Nanobody mutations at the surface of a pyrophosphokinase

An aspartate on a strand of the target, paired with an arginine from the starting nanobody's CDR3, was the landmark of this site. Around it lay further acidic residues, a helix and several loops. The target was 2-amino-4-hydroxy-6-hydroxymethyldihydropteridine pyrophosphokinase from Cardiobacteriaceae, an enzyme of folate synthesis.

Target sequence: MHQHHTWIAFGSNQDQPIQQLLVARNRLAQHSGVTEIKASSLYKTPPWGYEQQPDFYNAVIHYKTNLSPLKLLELLQTIEQEQHRMRTIKNGPRTLDLDILLFDNETLETDLLTLPHPRMHERAFVIQPLTEISPNICIGKYGKAEALLKQLDTSHQTKLKIEYWK

Starting nanobody: EVQLQESGGGLVQAGGSLRLSCAASGSIASLAELGWYRQAPGKQREVVAVIYRYGVTNYVDSVKGRFTISRDNAKNTVYLQMNSLKPEDTAVYYCNVRRPLSYGEREWGKGTLVTVSS

Predicted structure:
Amino acid sequence: MHQHHTWIAFGSNQDQPIQQLLVARNRLAQHSGVTEIKASSLYKTPPWGYEQQPDFYNAVIHYKTNLSPLKLLELLQTIEQEQHRMRTIKNGPRTLDLDILLFDNETLETDLLTLPHPRMHERAFVIQPLTEISPNICIGKYGKAEALLKQLDTSHQTKLKIEYWK
Amino acid sequence: EVQLQESGGGLVQAGGSLRLSCAASGSIASLAELGWYRQAPGKQREVVAVIYRYGVTNYVDSVKGRFTISRDNAKNTVYLQMNSLKPEDTAVYYCNVRRPLSYGEREWGKGTLVTVSS
């Protein structure tokens, strides 16, 4: 069976965001087609601009998988749907995002999935946790994660020490 | 950046129907969330309906069974079908999208007025 390497971004900012990320991580860990290799720390990013928005929480996790990119996407979509269906939207919609950042060294551009993830190279909240766990990884034509990190403003990121995340 | 243009608002009698459209300037297929919000005079903007990129929908209780959110990815358009309209549905309706990996950043339309007369 072929084993692939993939990096998945986890993000949430509403309705107990750290708990949502924990549930999603545990749900993935129970799937026989994926094996967790290394998780970044949780990071906190304050809201953008003047708007009253909750803080955004995120991490990047490295997995091995025997799933194809589209089958992996289906699994992530299932986990997101489970979380979205369990709440009313009275206090606002739930935000749980699980996105495939990289899958081996593959380049893919379809309506359903783009690899590398199209905005990842611009986002400190992606590149910083990615660099924490995979400093030498290349992001397609954009180069190494640690080189990109040097060009990004990380002053808004707070690395969290959360025992039950590690 | 995605630009959003709402249309379909207007004046309608209670019990009537309207269909709102929101045309996006780019692809909506991979956006994390598409939604409709509304703001009645003197009130805070509130969520009405959301549709996630996988087709899951949620509605505020006051519109369940009357309103339906849908999307057409080929036309880059989000819809809100509003049936059995009530005077309390009178508001400016805003389309909204959220991208994955975007710090909760949202793109808003300019709004379209819906007035429901008794």
């Amino acid at each position: 069976m072929h084993q692939h390497h993939t990096w998945i971004a986890f993000g949430s900012n509403q309705d107990q965001p750290i708990q949502q990320l924990l549930v999603a991580r545990n749900r993935l860990a129970q799937h026989s087609g994926v094996t967790e290799i290394k998780a970044s720390s949780l990071y906190k990013t304050p809201p953008w601009g003047y708007e009253q928005q909750p803080d955004f929480y995120n991490a990047v996790i490295h997995y091995k998988t025997n799933l194809s990119p589209l089958k992996l996407l289906e699994l992530l979509q299932t986990i997101e749907q489970e979380q979205h269906r369990m709440r009313t939207i009275k206090n606002g919609p739930r935000t749980l995002d699980l996105d495939i950042l990289l899958f081996d060294n593959e380049t893919l551009e379809t309506d359903l999935l783009t690899l590398p993830h199209p905005r990842m190279h611009e986002r400190a909240f992606v590149i910083q946790p990615l660099t924490e766990i995979s400093p030498n990884i290349c992001i397609g034509k954009y180069g190494k994660a640690e080189a990109l990190l040097k060009q990004l403003d990380t002053s808004h990121q707070t690395k969290l020490k959360i025992e039950y995340w590690k | 950046e995605v630009q959003l243009q709402e249309s379909g608002g207007g004046l309608v009698q209670a019990g009537g129907s309207l269909r709102l459209s929101c045309a996006a300037s780019g692809s909506i297929a991979s956006l994390a969330e598409l939604g409709w919000y509304r703001q009645a005079p003197g009130k805070q903007r509130e969520v009405v309906a959301v549709i996630y990129r996988y087709g899951v929908t949620n509605y505020v209780d006051s519109v369940k069974g009357r309103f339906t959110i849908s999307r057409d990815n080929a036309k880059n358009t989000v819809y809100l079908q509003m049936n059995s309209l009530k005077p309390e549905d009178t508001a400016v309706y805003y389309c909204n999208v959220r991208r994955p990996l975007s710090y909760g950043e949202r793109e808003w339309g300019k709004g379209t007025l819906v007035t429901v007369s008794s």

Every structure and binding outcome described here was computed, not measured. Numbering runs sequentially along each chain and follows no antibody scheme.

At the start, that aspartate, target D97, formed a salt bridge with binder R98, while binder R53 paired with target E80 and D99. CDR2 lay along the target helix from Q77 to R85. Each variant was made from the best design so far, called the baseline, and compared with it.

1. The prediction for P100I+G104D was that binding went down. In CDR3, isoleucine only grazed target D99 and H117, much as proline had. The new aspartate packed against target W48 and hydrogen-bonded to its backbone, but binder Y54 lost its hydrogen bond to target E80. Either mutation could have been responsible, and neither was kept.

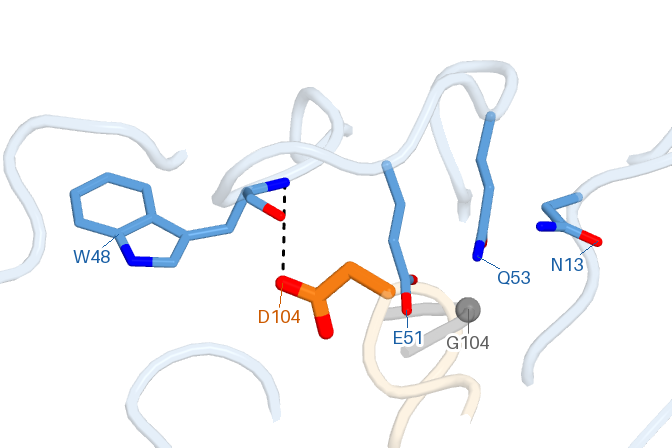
G104D beside target N13, W48, E51 and Q53, with the old side chain gray, the new one orange and target residues blue. Here and below, any dashes link polar atoms that lie close in one sampled model; the text goes by what most predictions agree on, which may be fewer bonds.

2. The modelled interaction of the R53Y variant lost strength against the baseline. The CDR2 arginine had formed salt bridges with target E80 and D99, whereas tyrosine rested against target Q77, and binder Y54 again lost its bond to target E80. Removing a positive charge beside acidic residues was the likely cost, and arginine stayed.

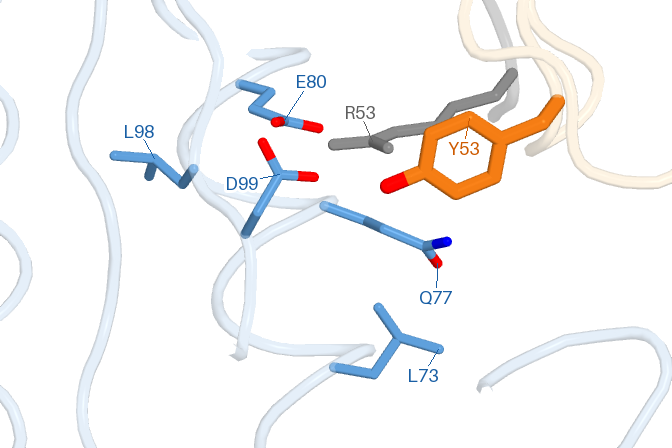
R53Y with target L73, Q77, E80, L98 and D99.

3. P100R was predicted to be affinity-enhancing. Where the CDR3 proline had made only glancing contact, arginine formed salt bridges with target E80, D97 and D99 and a hydrogen bond to the backbone of target L98. Binder R53 gave up its bridge to target D99, and binder Y54 switched its hydrogen bonding from target E80 to H84 and the Q81 backbone. A long, positive side chain apparently suited this cluster of carboxylates, and the variant became the baseline.

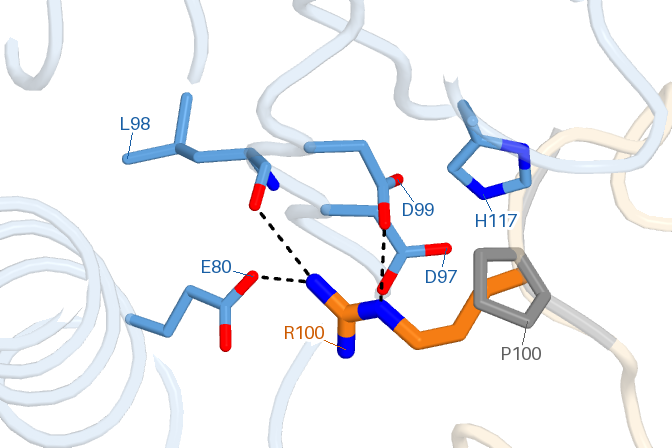
P100R with target E80, D97, L98, D99 and H117.

4. With Y54L+E105W, the binder's predicted hold on the target tightened. In CDR2, leucine gave up tyrosine's hydrogen bonds and lay against Q77 and Q81 of the target helix. In CDR3, tryptophan packed against target W48 and Q53, and the backbone hydrogen bond to Q53 passed from binder position 105 to R106. Binder Y52 also gained contact with target R94. The new packing may have outweighed the lost bonds, though neither mutation could be credited alone. Both were carried forward.

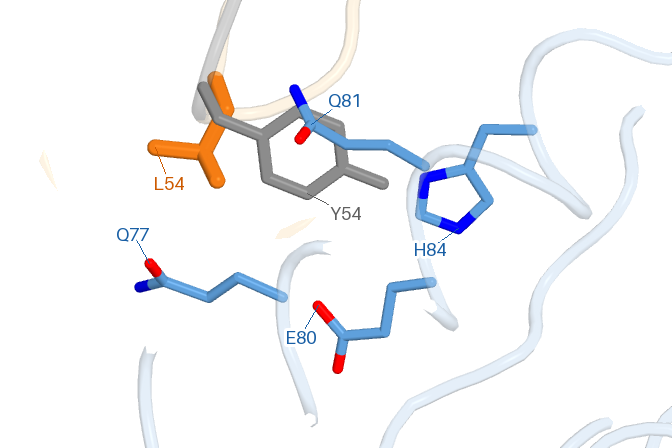
Y54L with target Q77, E80, Q81 and H84.

5. V56L was flagged for a large drop in predicted affinity. Leucine at this CDR2 position touched the same target residues as valine: Q81, H84 and R85. Elsewhere, binder Y52 lost its packing against target R94, binder W105 its packing against target Q53, and binder G104 its backbone bond to target N13. The longer side chain may have changed how the nanobody sat on the helix. Valine stayed.

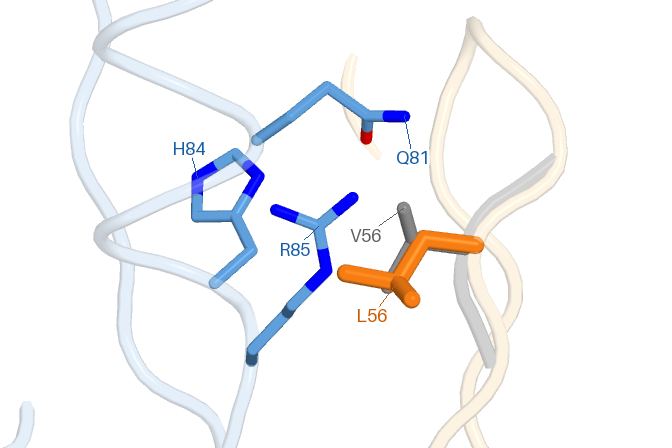
V56L with target Q81, H84 and R85.

6. The modelled interface of S30G was likely about as good as the baseline's. Neither serine nor glycine at this CDR1 position made lasting contact with the target, which probably explained the indifference. The baseline stood.

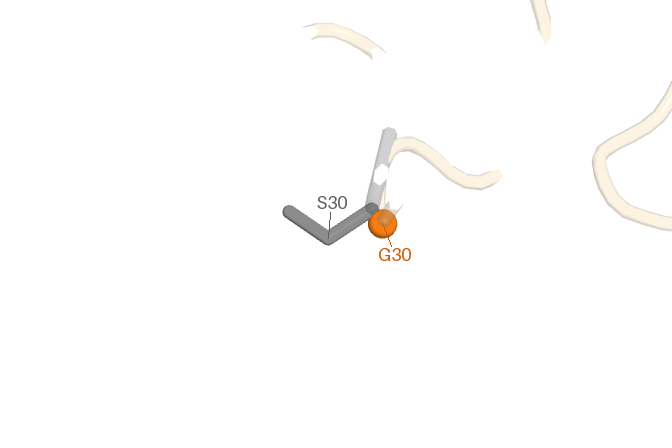
S30G, with no target residue near enough to draw.

7. For A32N+R53Q, the computed call was weaker binding. Asparagine in CDR1 gained a hydrogen bond to target D97, which alanine had only brushed, but binder R100 stopped packing against that aspartate. Binder R53 by now merely grazed target Q77, and glutamine found no steady partner. Competition at D97 or the loss of a nearby positive charge could have been the cause. The pair was dropped.

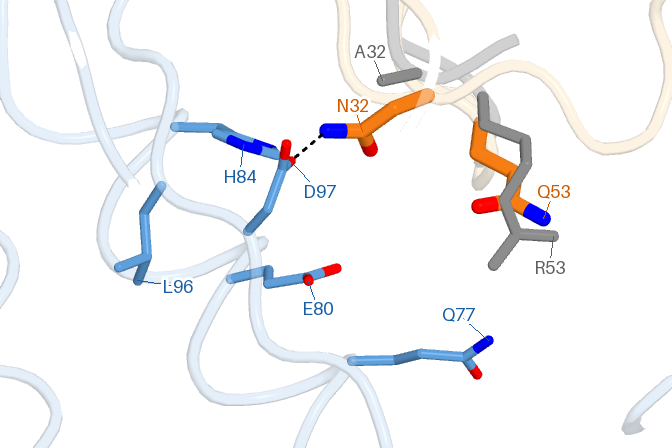
A32N+R53Q with target Q77, E80, H84, L96 and D97.

8. The L34A variant kept roughly the predicted strength of the baseline. This CDR1 position had no persistent target contact before or after, and although neighbouring binder E33 lost its packing against target P93, little seemed to follow from it. Leucine was retained.

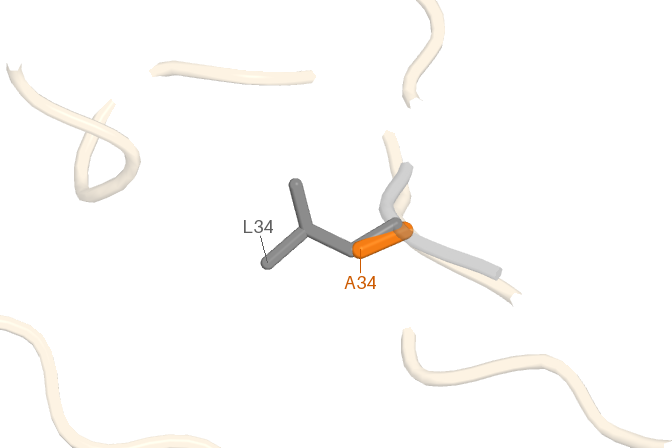
L34A, with no target residue close enough to show.

9. Y59F came out as essentially affinity-neutral in the prediction. The CDR2 tyrosine had only skimmed target I89, and phenylalanine skimmed target R87 and I89, while binder Y52 lost its packing against target R94. The hydroxyl appeared to matter little at this edge of the interface, and the baseline was unchanged.

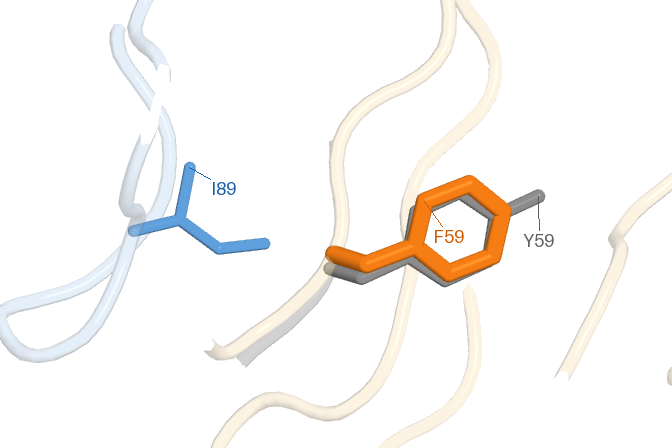
Y59F beside target I89.

10. With R98L+Y103V, the predicted hold loosened greatly. The variant could not be placed reliably on the target, so its contacts were unknown. In the baseline CDR3, R98 had paired with target D97 and packed against target T95, while Y103 had lain among target T45, W48, F56 and F125. Losing both a salt bridge and a broad aromatic contact was a plausible cause, but their shares could not be separated. Both mutations were discarded.

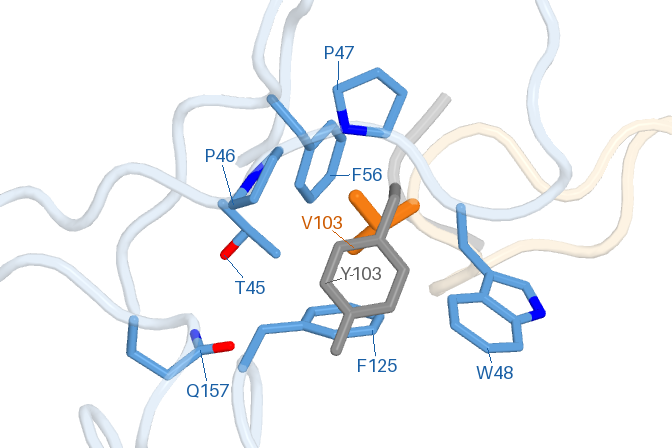
Y103V with target T45, P46, P47, W48, F56, F125 and Q157.

11. G104R was flagged for a rise in predicted affinity. The CDR3 glycine had offered a backbone hydrogen bond to target N13. Arginine instead packed against target F56 and F125 and hydrogen-bonded to target N58, plausibly because its flat, charged tip suits both aromatic rings and polar partners. The pose also shifted, with framework V47 leaving target I89 for K90 and G92, so the gain may not have been purely local. This variant became the baseline.

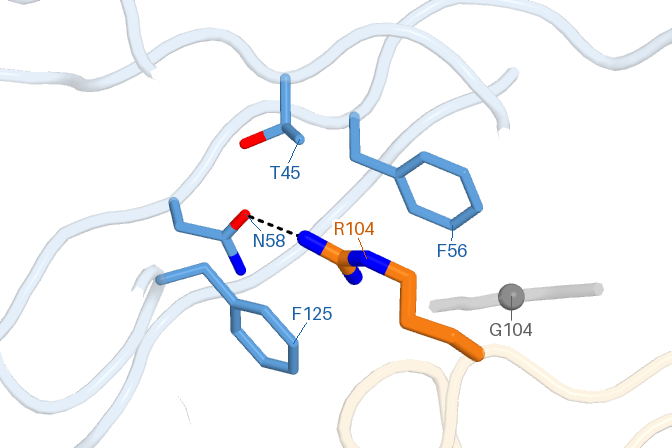
G104R with target T45, F56, N58 and F125, the old binder laid onto the new pose.

12. The modelled interface of V56L, made on this new baseline, was likely far worse. Leucine lay against target Q77 and Q81, losing valine's contacts with target H84 and R85. As the pose moved, binder V47 left target K90 and G92, and binder Y52 lost its bond to the backbone of target R94. The extra bulk again seemed to disturb distant contacts, and it was rejected.

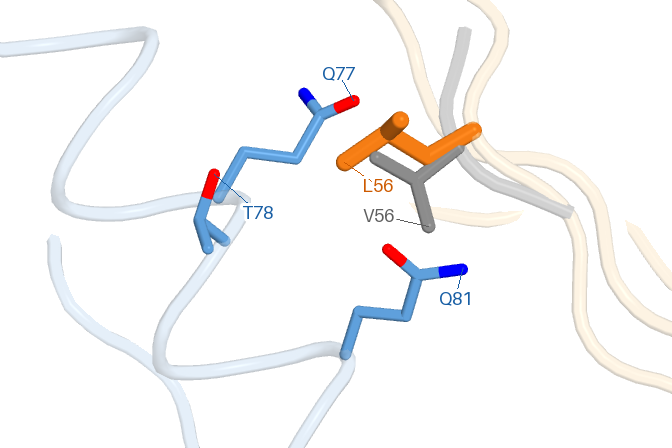
V56L with target Q77, T78 and Q81, the old binder superimposed on the new pose.

13. The call for E33S was that predicted binding fell. The CDR1 glutamate had packed against target P93, and serine, probably too short to reach, made no steady contact. The salt bridge between framework D61 and target R87 also disappeared, as did packing between binder N58 and target T88. Glutamate stayed.

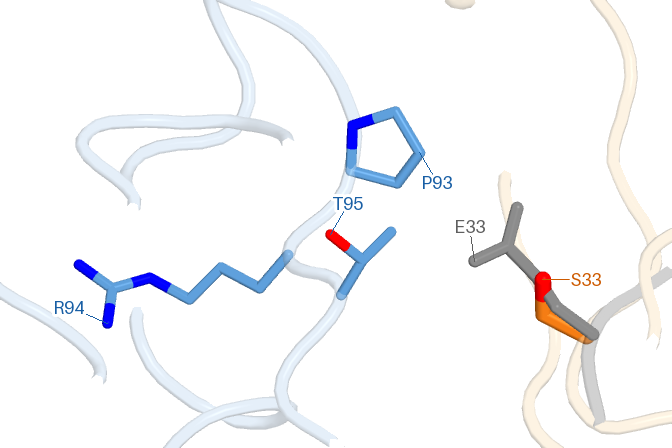
E33S with target P93, R94 and T95.

14. The S30G+V56L variant lost a great deal of predicted strength against the baseline. Glycine only brushed target D111, while leucine again left target H84 and R85 in a shifted pose. Binder Y52 and N58 lost their bonds to the backbone of target R94 and M86, respectively. Given the earlier single mutations, V56L was the likelier cause. Neither was kept.

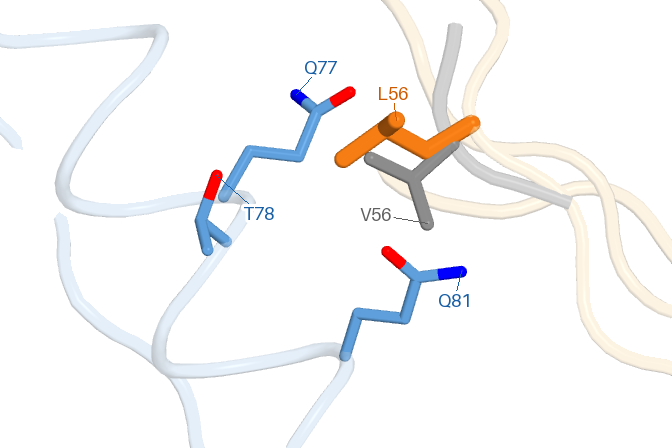
V56L near target Q77, T78 and Q81, with the old binder overlaid on the new pose.

15. S102R was predicted to be strongly affinity-reducing. The CDR3 serine had made a backbone hydrogen bond to target R123, whereas arginine brought its charge close to target R119 and R123. The pose shifted, and binder D61 lost its bridge to target R87. Repulsion between like charges was the probable reason, and serine stayed.

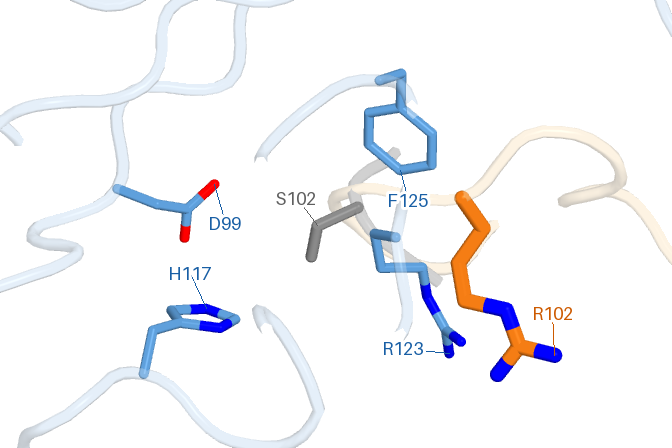
S102R with target D99, H117, R123 and F125.

16. With L34A+V56L, the computed hold loosened sharply. Position 34 still had no steady partner, and the new leucine kept target H84 and R85 but lost target Q81. In the shifted pose, binder V47 left target G92 and P93, and binder N58 lost its bond to the backbone of target M86. Since L34A alone had been about neutral, suspicion again fell on V56L, and the baseline stood.

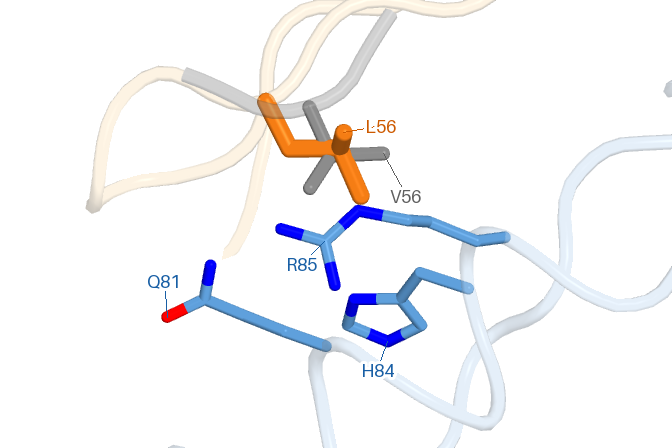
V56L beside target Q81, H84 and R85.

17. The modelled interface of E33S+R104G was likely on a par with the baseline's. Serine lost the contact with target P93, and glycine traded target F56, F125 and N58 for its former backbone bond to target N13. The pose shifted, and binder L101 gained packing against target D99 and H117 and a backbone bond to target R123. That may have compensated, but the contacts did not fully explain a tie when glutamate and arginine had each been favored separately. The baseline was retained.

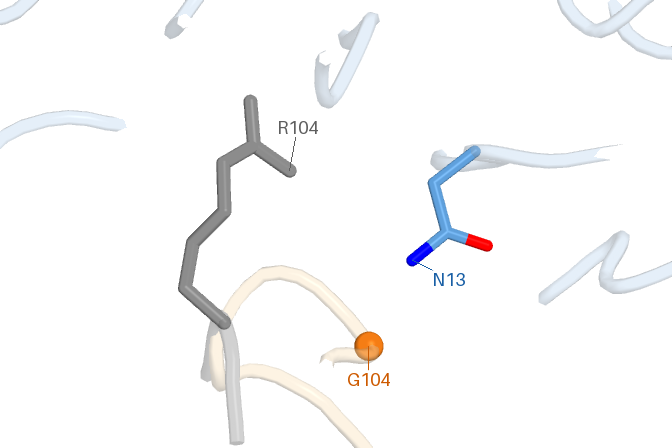
R104G with target N13, the old binder laid onto the new pose.

The best design was variant 11, carrying Y54L+P100R+G104R+E105W. It was predicted to bind far better than the starting nanobody, and its interface was modelled with confidence.

Final nanobody: EVQLQESGGGLVQAGGSLRLSCAASGSIASLAELGWYRQAPGKQREVVAVIYRLGVTNYVDSVKGRFTISRDNAKNTVYLQMNSLKPEDTAVYYCNVRRRLSYRWREWGKGTLVTVSS

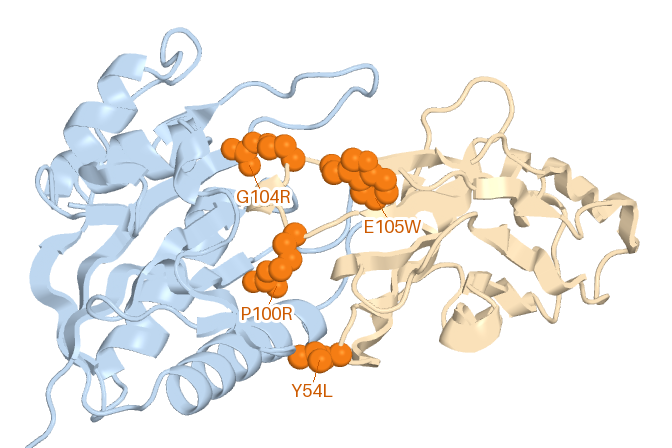
The whole final complex, with the target pale blue, the binder pale orange and the side chains that differ from the start as orange spheres.

The predictions favored positive charge at particular places in CDR3. Binder R98 and R100 met the target's acidic cluster of E80, D97 and D99, while binder R104 lay against target F56 and F125, although its advantage depended on the surrounding sequence. Between them, binder L101 supplied nonpolar packing against target G11, S12, F56 and D97. Binder L54 and W105 were supported only as a pair, and of the two only L54 kept a clear contact in the final pose.

Along the target helix and the loop after it, the favored design used a compact valine at 56, hydrogen bonds from binder Y52 and N58, packing from binder E33, V47 and V50, and a salt bridge from binder D61. The mutations tried at binder positions 30, 34 and 59 made little predicted difference alone. The predictions argued most strongly against leucine at 56, arginine at 102 beside the target's own arginines, and replacing R98 and Y103 together with smaller aliphatic residues.